The target is a zeta toxin domain-containing protein from Bacteroidota.

Target sequence: MSKAKRLRLFAGPNGSGKSTLFEAFRENHNPGIFVNSDWVEKEISEKGFIDMKPFGLEVTQNDLLDFFQTPNAQSLLQKSKTEGHAIDIAIKENIIVDKSKNTHSYEAALITSFIRAYLLKNGISFAFESVMSHHSKLDEIQKAKEMGYKIYLYFICLDSSDINISRVQNRVQKGGHSVDERKIVSRYHNTLKNLLPALNIADRAYIFDNSNQMLLIAEVNNNELKINIEPEHLPNWFTEYCINKIYS

Starting minibinder: DDDDDFEKFFAYFEENKDGTSDVVFKFDSGYTIYFRLNGSSSSSSSRASSFIRVFISKLRKVFRERERR

In silico complex, binder last:
């Protein structure tokens, strides 16, 4: 019998508390290898390289070139070129080296996607965070399930009034115009539209509301939702995007 | 407010061996929702009816708002 393979996705809109949820999980449970885009970005900006050995990976330049041919990688490379950013990364002796002289956010996204793809190929258990606003994340966890992974979803959200507060704070931090408010609102709704589809893929899910204190509101096992709060206290986002769609 | 809502699920009360109680909604979609009841076991059936009424009311409110958009 092969060892059970687990993929843990910590998902929710920006400002919902994904990192807080992950840290609370890690205090009592082993998440496996954690793939963190912010950590990757920090490492490449400070050191210019990332060793693949801590991920349990042995990869080559040819593996990276093969990865570049995938639709998701191509999409990111094209978006980077459109914005005038030349991505220049390579693998030498199992180490990703960033030769770029510019921003590191596109490199971090590309590198994290590569790491996840090769963790999947090697049957290695891992965890990651995502806003989950793009259908590619659903495709990714579906592919993992088809490869024999058990899929765990940890979803955290807050209502639209709290997301408005997050948008104001985010705008102030970035000087008031680097943040596209329509994109933030669109991503919030897209993330919620993806919730029920993600539940249909996941083997287990845990759903949290963080409008006040982080509260576990539902546990999902396949098609069985166990709700731990009274109906009058159900968050509007959960009723609208999950329960109402189950009803429909 | 239509009876159509009741045709898409059925609901019942369930007492578990560990002393907890649930209101169970089984939907035509294949999903089952369990609402955990708090409080005294002697009033659980009355509270289950209240849970069902409040839940249906909350669904109808969201549904009516979508119809007006």
């Amino acid at each position: 019998m092969s060892k059970a393979k687990r993929l843990r996705l910590f998902a929710g809109p920006n400002g919902s508390g994904k990192s807080t949820l992950f840290e609370a999980f890690r205090e009592n449970h082993n998440p496996g290898i954690f793939v963190n885009s912010d950590w990757v970005e920090k490492e490449i900006s400070e050191k210019g390289f990332i060793d693949m050995k801590p991920f349990g990976l042995e990869v080559t330049q040819n593996d990276l070139l093969d990865f570049f041919q995938t639709p998701n990688a191509q999409s990111l490379l094209q978006k980077s070129k459109t914005e005038g950013h030349a991505i220049d990364i390579a693998i030498k002796e199992n180490i990703i080296v960033d030769k770029s002289k510019n921003t590191h956010s596109y490199e971090a996204a590309l590198i994290t996607s590569f790491i996840r793809a090769y963790l999947l190929k090697n049957g290695i258990s891992f965890a990651f965070e995502s806003v989950m606003s793009h259908h590619s994340k659903l495709d990714e966890i579906q592919k993992a399930k088809e490869m024999g992974y058990k899929i765990y979803l940890y979803f955290i959200c807050l209502d639209s009034s709290d997301i408005n507060i997050s948008r104001v704070q985010n705008r102030v931090q970035k000087g008031g115009h680097s943040v596209d408010e329509r994109k933030i609102v669109s991503r919030y709704h897209n993330t919620l539209k993806n919730l029920l589809p993600a539940l249909n893929i996941a083997d287990r899910a845990y759903i949290f509301d963080n409008s006040n204190q982080m509260l576990l509101i539902a546990e999902v096992n396949n098609n069985e939702l166990k709700i731990n709060i009274e109906p009058e206290h159900l968050p509007n986002w959960f009723t609208e995007y999950c329960i109402n769609k189950i009803y429909s | 407010d239509d009876d159509d809502d009741f045709e898409k699920f059925f609901a019942y009360f369930e007492e578990n061996k560990d002393g907890t109680s649930d209101v169970v909604f089984k939907f035509d979609s294949g999903y089952t929702i369990y609402f955990r009841l708090n409080g005294s076991s002697s009033s659980s059936s009355s509270r289950a009816s209240s849970f069902i009424r409040v839940f249906i009311s909350k669904l109808r409110k969201v549904f009516r708002e979508r119809e007006r958009r």

Every structure and binding effect described here is computed, and none has been measured.

The first mutant combines S50R and F63E, both in the binder's helix, and predicted affinity increases sharply. Neither original residue holds a steady contact with the target. R50 now forms salt bridges with the target's E230 and E232, an acidic pair well suited to arginine's long, positive side chain, while E63 hydrogen-bonds to the target's Y247. Either mutation could be responsible, and both enter the running best.

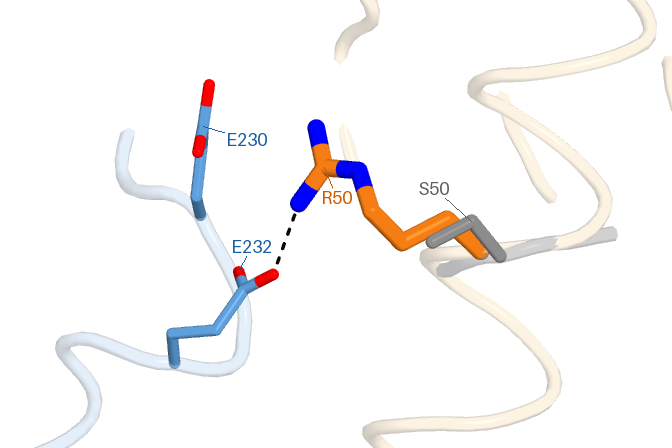
S50R beside the target's E230 and E232, with the old side chain in gray, the new one in orange and target residues in blue. The close-ups each come from a single predicted structure, whose polar contacts are dashed; a bond that most other predictions lack is treated as absent in the text.

Changing the same positions with R50L and E63I is predicted to be harmful. Leucine loses the salt bridges to the target's glutamates, and isoleucine lies against the target's Y247 but cannot hydrogen-bond to it. The lost polar contacts are a plausible cause, and the running best keeps R50 and E63.

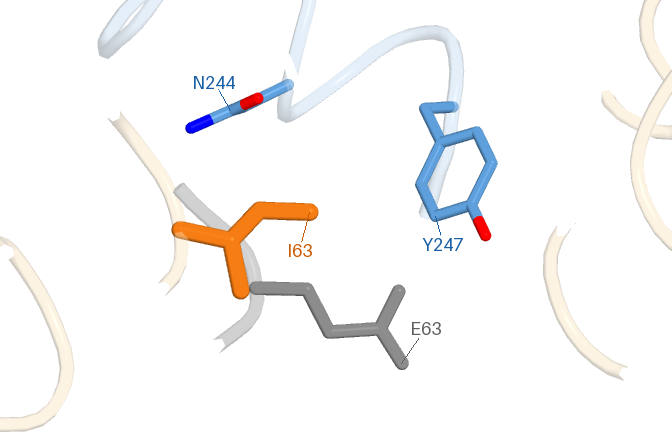
E63I with the target's N244 and Y247.

With Y31E in the binder's third strand and K58F in its helix, predicted affinity decreases steeply. In the running best, Y31 touches the target's L196, N223, L225 and I246 and hydrogen-bonds to N200, while K58 rests against the target's P231, E232 and L234. The mutant cannot be placed reliably on the target, so its contacts are unknown, and it is dropped. Putting a charge on Y31's largely nonpolar patch may be costly, though the bulk of F58 could also be at fault.

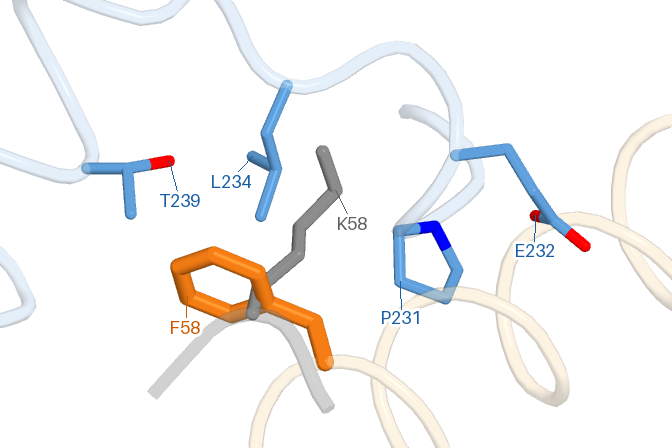
K58F, laid onto the earlier design's pose, with the target's P231, E232, L234 and T239.

F51Y, alone in the helix, is predicted to be helpful and joins the running best. Tyrosine covers the target's E230 and P231 just as phenylalanine does, and farther along the helix the binder's R66 gains a hydrogen bond to the backbone of the target's N244. A hydroxyl may suit this partly polar surface, but the contacts at position 51 do not explain the gain.

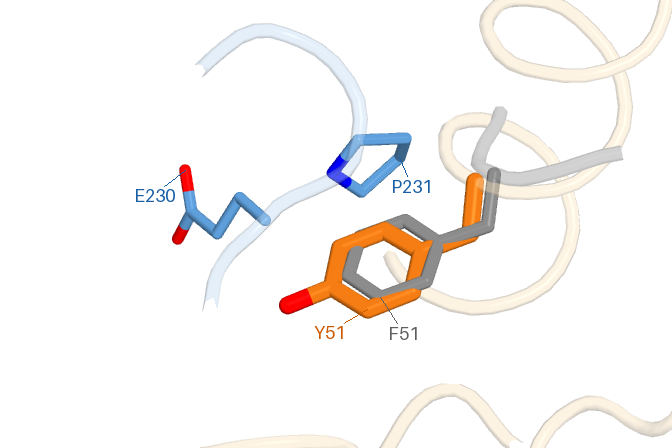
F51Y with the target's E230 and P231.

Next come S29E, in a loop, and Y51W. Predicted affinity falls a long way, so neither is kept. The small hydroxyl of S29 can donate a hydrogen bond to the backbone of the target's I246, whereas glutamate cannot and finds no lasting partner. Tryptophan still meets the target's E230 and P231, but the binder's F27 loses touch with the target's I246, and R66 lets go of the target's N244. Either mutation might have unsettled these contacts.

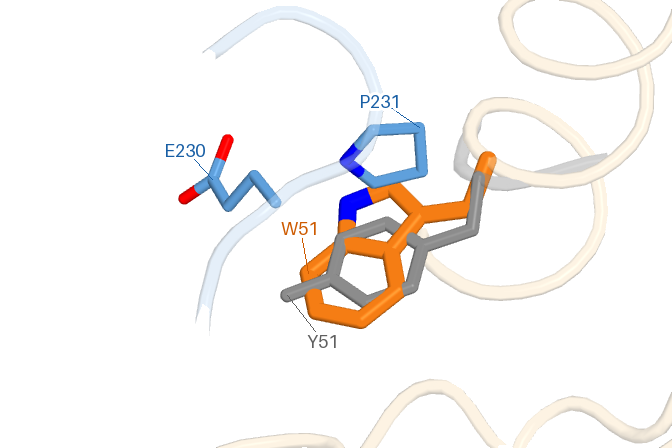
Y51W with the target's E230 and P231.

Pairing F27M in the second strand with N38H in a loop decreases predicted affinity. Methionine retains phenylalanine's contacts with the target's I246 and Y247, and histidine hydrogen-bonds to the backbone of the target's N228, which asparagine only grazes. A flexible chain may fill the space at 27 less well than a flat ring, and the binder's F55 also loses the target's L234. The running best stands.

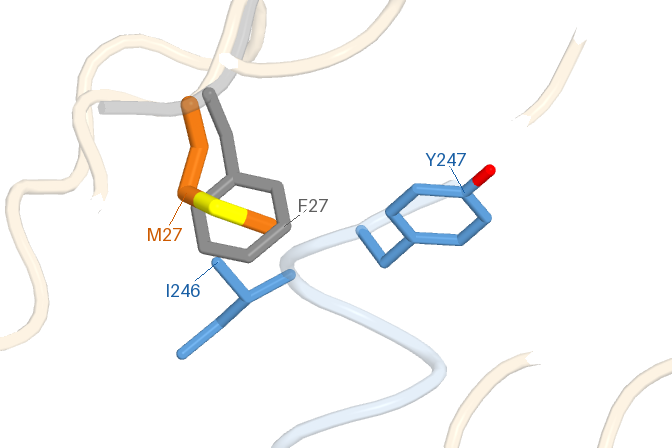
F27M with the target's I246 and Y247.

The mutant carrying Y34R and K58I increases predicted affinity. Position 34, in the third strand, keeps its backbone hydrogen bonds to the target's L225 and I227 and its contact with K226, but arginine turns simple packing against the target's E224 into a salt bridge. In the helix, K58 touches the target's E232 and L234, whereas I58 settles against P231 and T239, a reasonable home for a compact nonpolar group. The credit cannot be divided, and both mutations are carried forward.

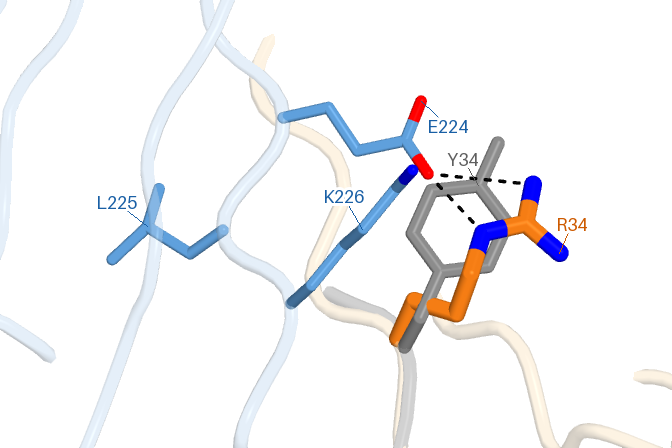
Y34R with the target's E224, L225 and K226.

F27K together with E63R is predicted to be very harmful and is discarded. Lysine still reaches the target's Y247 and hydrogen-bonds to the backbone of I246, but it replaces a hydrophobic ring with a charge, and the binder's S29 loses its own bond to that backbone. R63 gives up glutamate's hydrogen bond and packing with the target's Y247. Both mutations probably weaken the hold around this tyrosine.

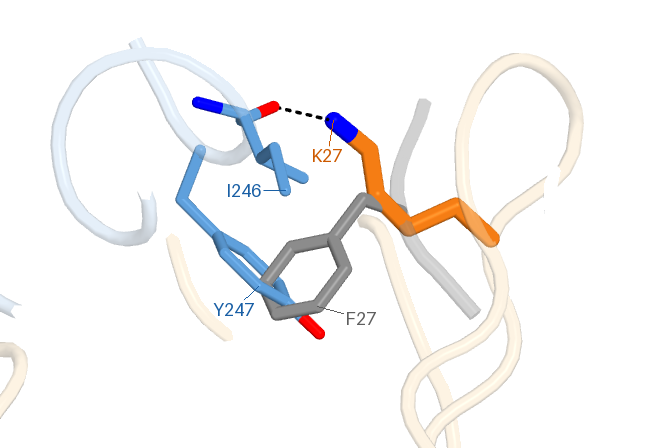
F27K with the target's I246 and Y247.

D5E and R50K leave predicted affinity essentially unchanged, and the running best stays as it is. Neither acid at loop position 5 makes a steady target contact. Lysine at 50 keeps the salt bridge to the target's E232 and loses the one to E230, which suggests that bridging both is not essential.

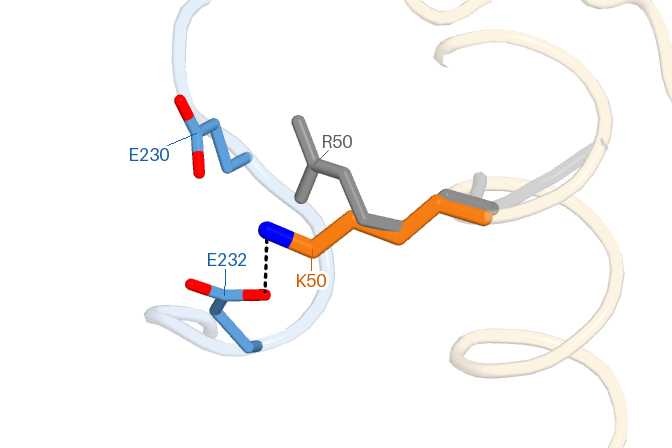
R50K with the target's E230 and E232.

Predicted affinity decreases when L59V and E63D shorten two helix side chains, and the mutant is set aside. Both still touch the target's Y247, and aspartate preserves the hydrogen bond. Elsewhere, however, the binder's S29, F55 and V62 lose contacts with the target's I246, L234 and T239, respectively. Perhaps the shorter side chains reach the tyrosine only by shifting the binder.

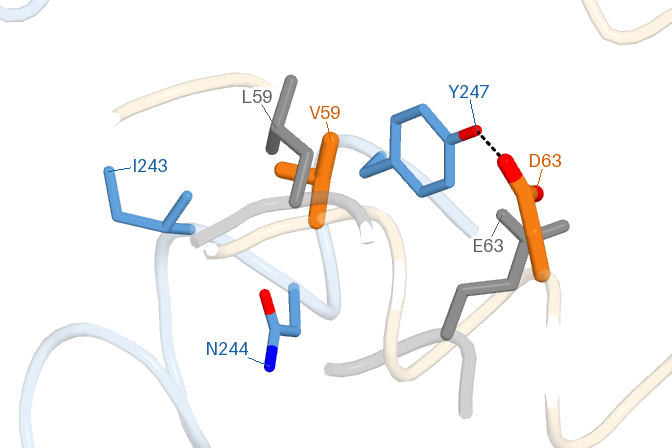
L59V and E63D with the target's I243, N244 and Y247.

D5Q with F9M is predicted to be harmless, though it offers no gain and is not adopted. Q5 adds a backbone hydrogen bond to the target's Y247, and methionine in the first strand takes over phenylalanine's packing against that residue. An aromatic ring therefore seems optional at position 9.

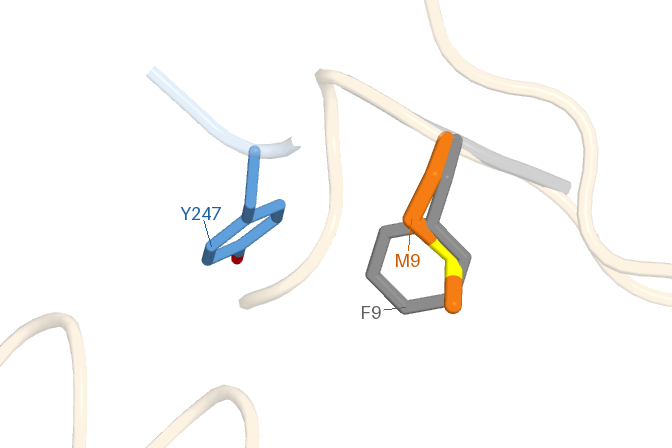
F9M with the target's Y247.

Predicted affinity also holds steady with T32V and E63Q, leaving the running best in place. Valine is shaped much like threonine and suits a strand, and it preserves both the backbone bonds to the target's N223 and L225 and the contact with E224. Glutamine stays against the target's Y247 without the hydrogen bond, so that bond appears dispensable here.

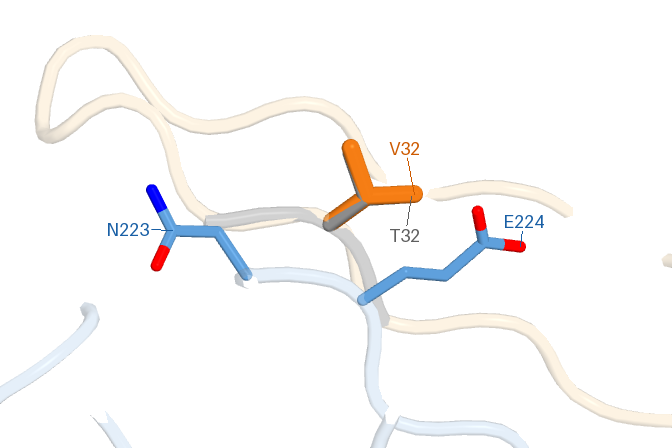
T32V with the target's N223 and E224.

Combining Y51F and F55L in the helix brings a large decrease in predicted affinity, and both are rejected. Y51 normally covers the target's E230 and P231, and F55 its L234 and I243, but the mutant yields no trustworthy binding arrangement. Y51F undoes an earlier gain, while the smaller leucine may leave a hydrophobic patch underfilled.

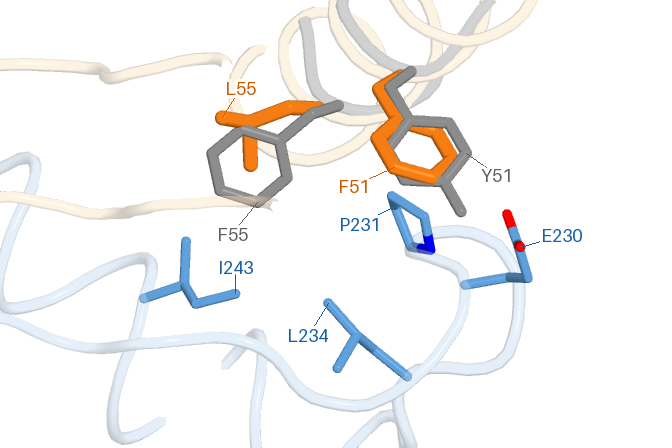
Y51F and F55L with the target's E230, P231, L234 and I243.

F35Y, in the third strand, and F55M are predicted to be strongly harmful as a pair and go no further. Y35 keeps the target's I227 and P231, and M55 keeps I243, but both lose the target's L234, which the two phenylalanines share. An added hydroxyl and a missing ring could each disturb this nonpolar cluster.

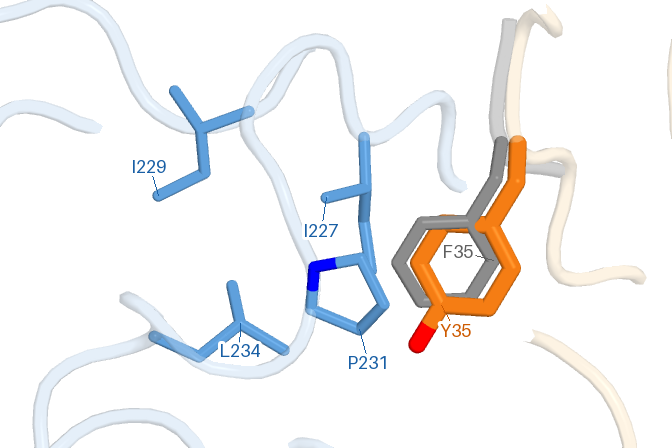
F35Y with the target's I227, I229, P231 and L234.

R50N plus V62I makes little difference to predicted affinity and is not kept. Asparagine loses the salt bridges to the target's E230 and E232. Farther along the helix, the larger isoleucine retains the target's N244 and trades T239 for I243 and Y247. The extra packing may offset the lost charge, or the salt bridges may matter less than they appear to.

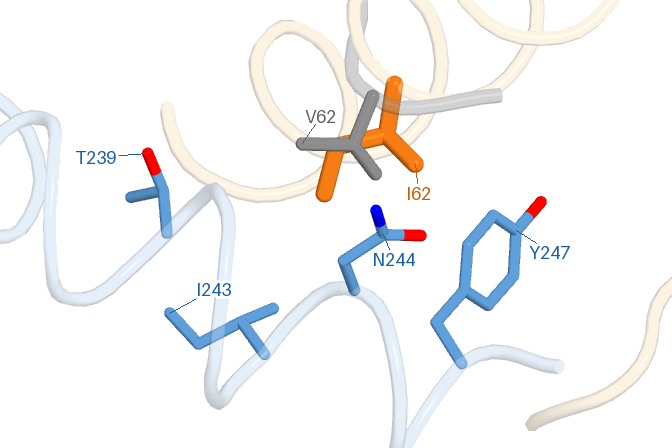
V62I with the target's T239, I243, N244 and Y247.

With F27E and E63Q, predicted affinity drops heavily, and the running best is retained. E27 still touches the target's I246 and Y247, but Q63 loses steady contact with Y247, and the binder's K8 and S29 lose the target's Y247 and I246, respectively. Since E63Q is tolerated alongside T32V, suspicion falls on the charge at 27, as it does with F27K.

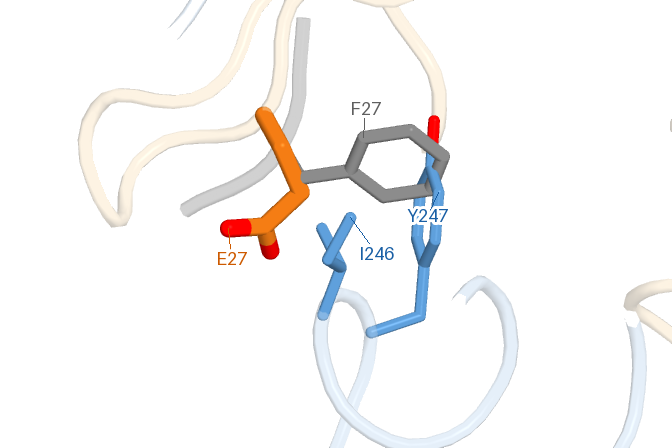
F27E with the target's I246 and Y247.

The best design overall carries Y34R, S50R, F51Y, K58I and F63E. Its predicted affinity is far above that of the start, and its interface is modelled with confidence.

Final sequence: DDDDDFEKFFAYFEENKDGTSDVVFKFDSGYTIRFRLNGSSSSSSSRASRYIRVFISILRKVERERERR

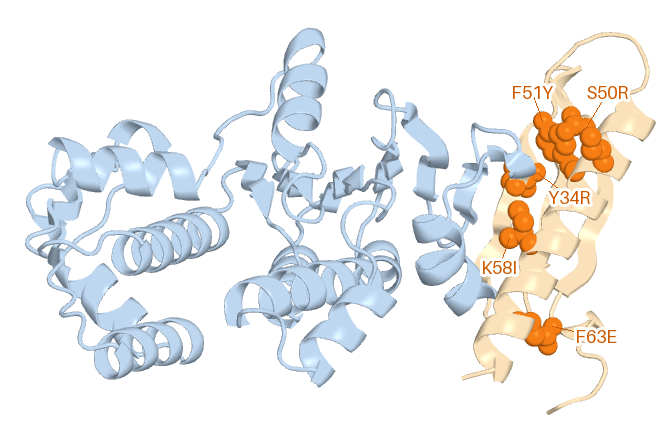
The final complex, with the target in pale blue, the binder in pale orange and side chains that differ from the start as orange spheres.

Against this target, the predictions favor a binder strand that pairs through positions 32 and 34 with the target's backbone at N223, L225 and I227, supported by hydrophobic packing. That means keeping phenylalanine at binder position 27 against the target's I246 and Y247, and at 35 and 55 around its L234, with tyrosine at 31 and a small hydrogen-bond donor at 29. In the helix, tyrosine at 51 and isoleucine at 58 suit the target's P231, while leucine at 59 and glutamate or glutamine at 63 have the reach for its Y247. Arginines at 34 and 50 complement the target's E224, E230 and E232, although position 50 allows some latitude, as do 5, 9, 32 and 62.

The predictions argue against charges at binder positions 27, 29 and 31, replacing the ring at 55, and shortening 59 and 63 together. Most of this evidence comes from paired mutations, so the preferences at individual positions remain inferences.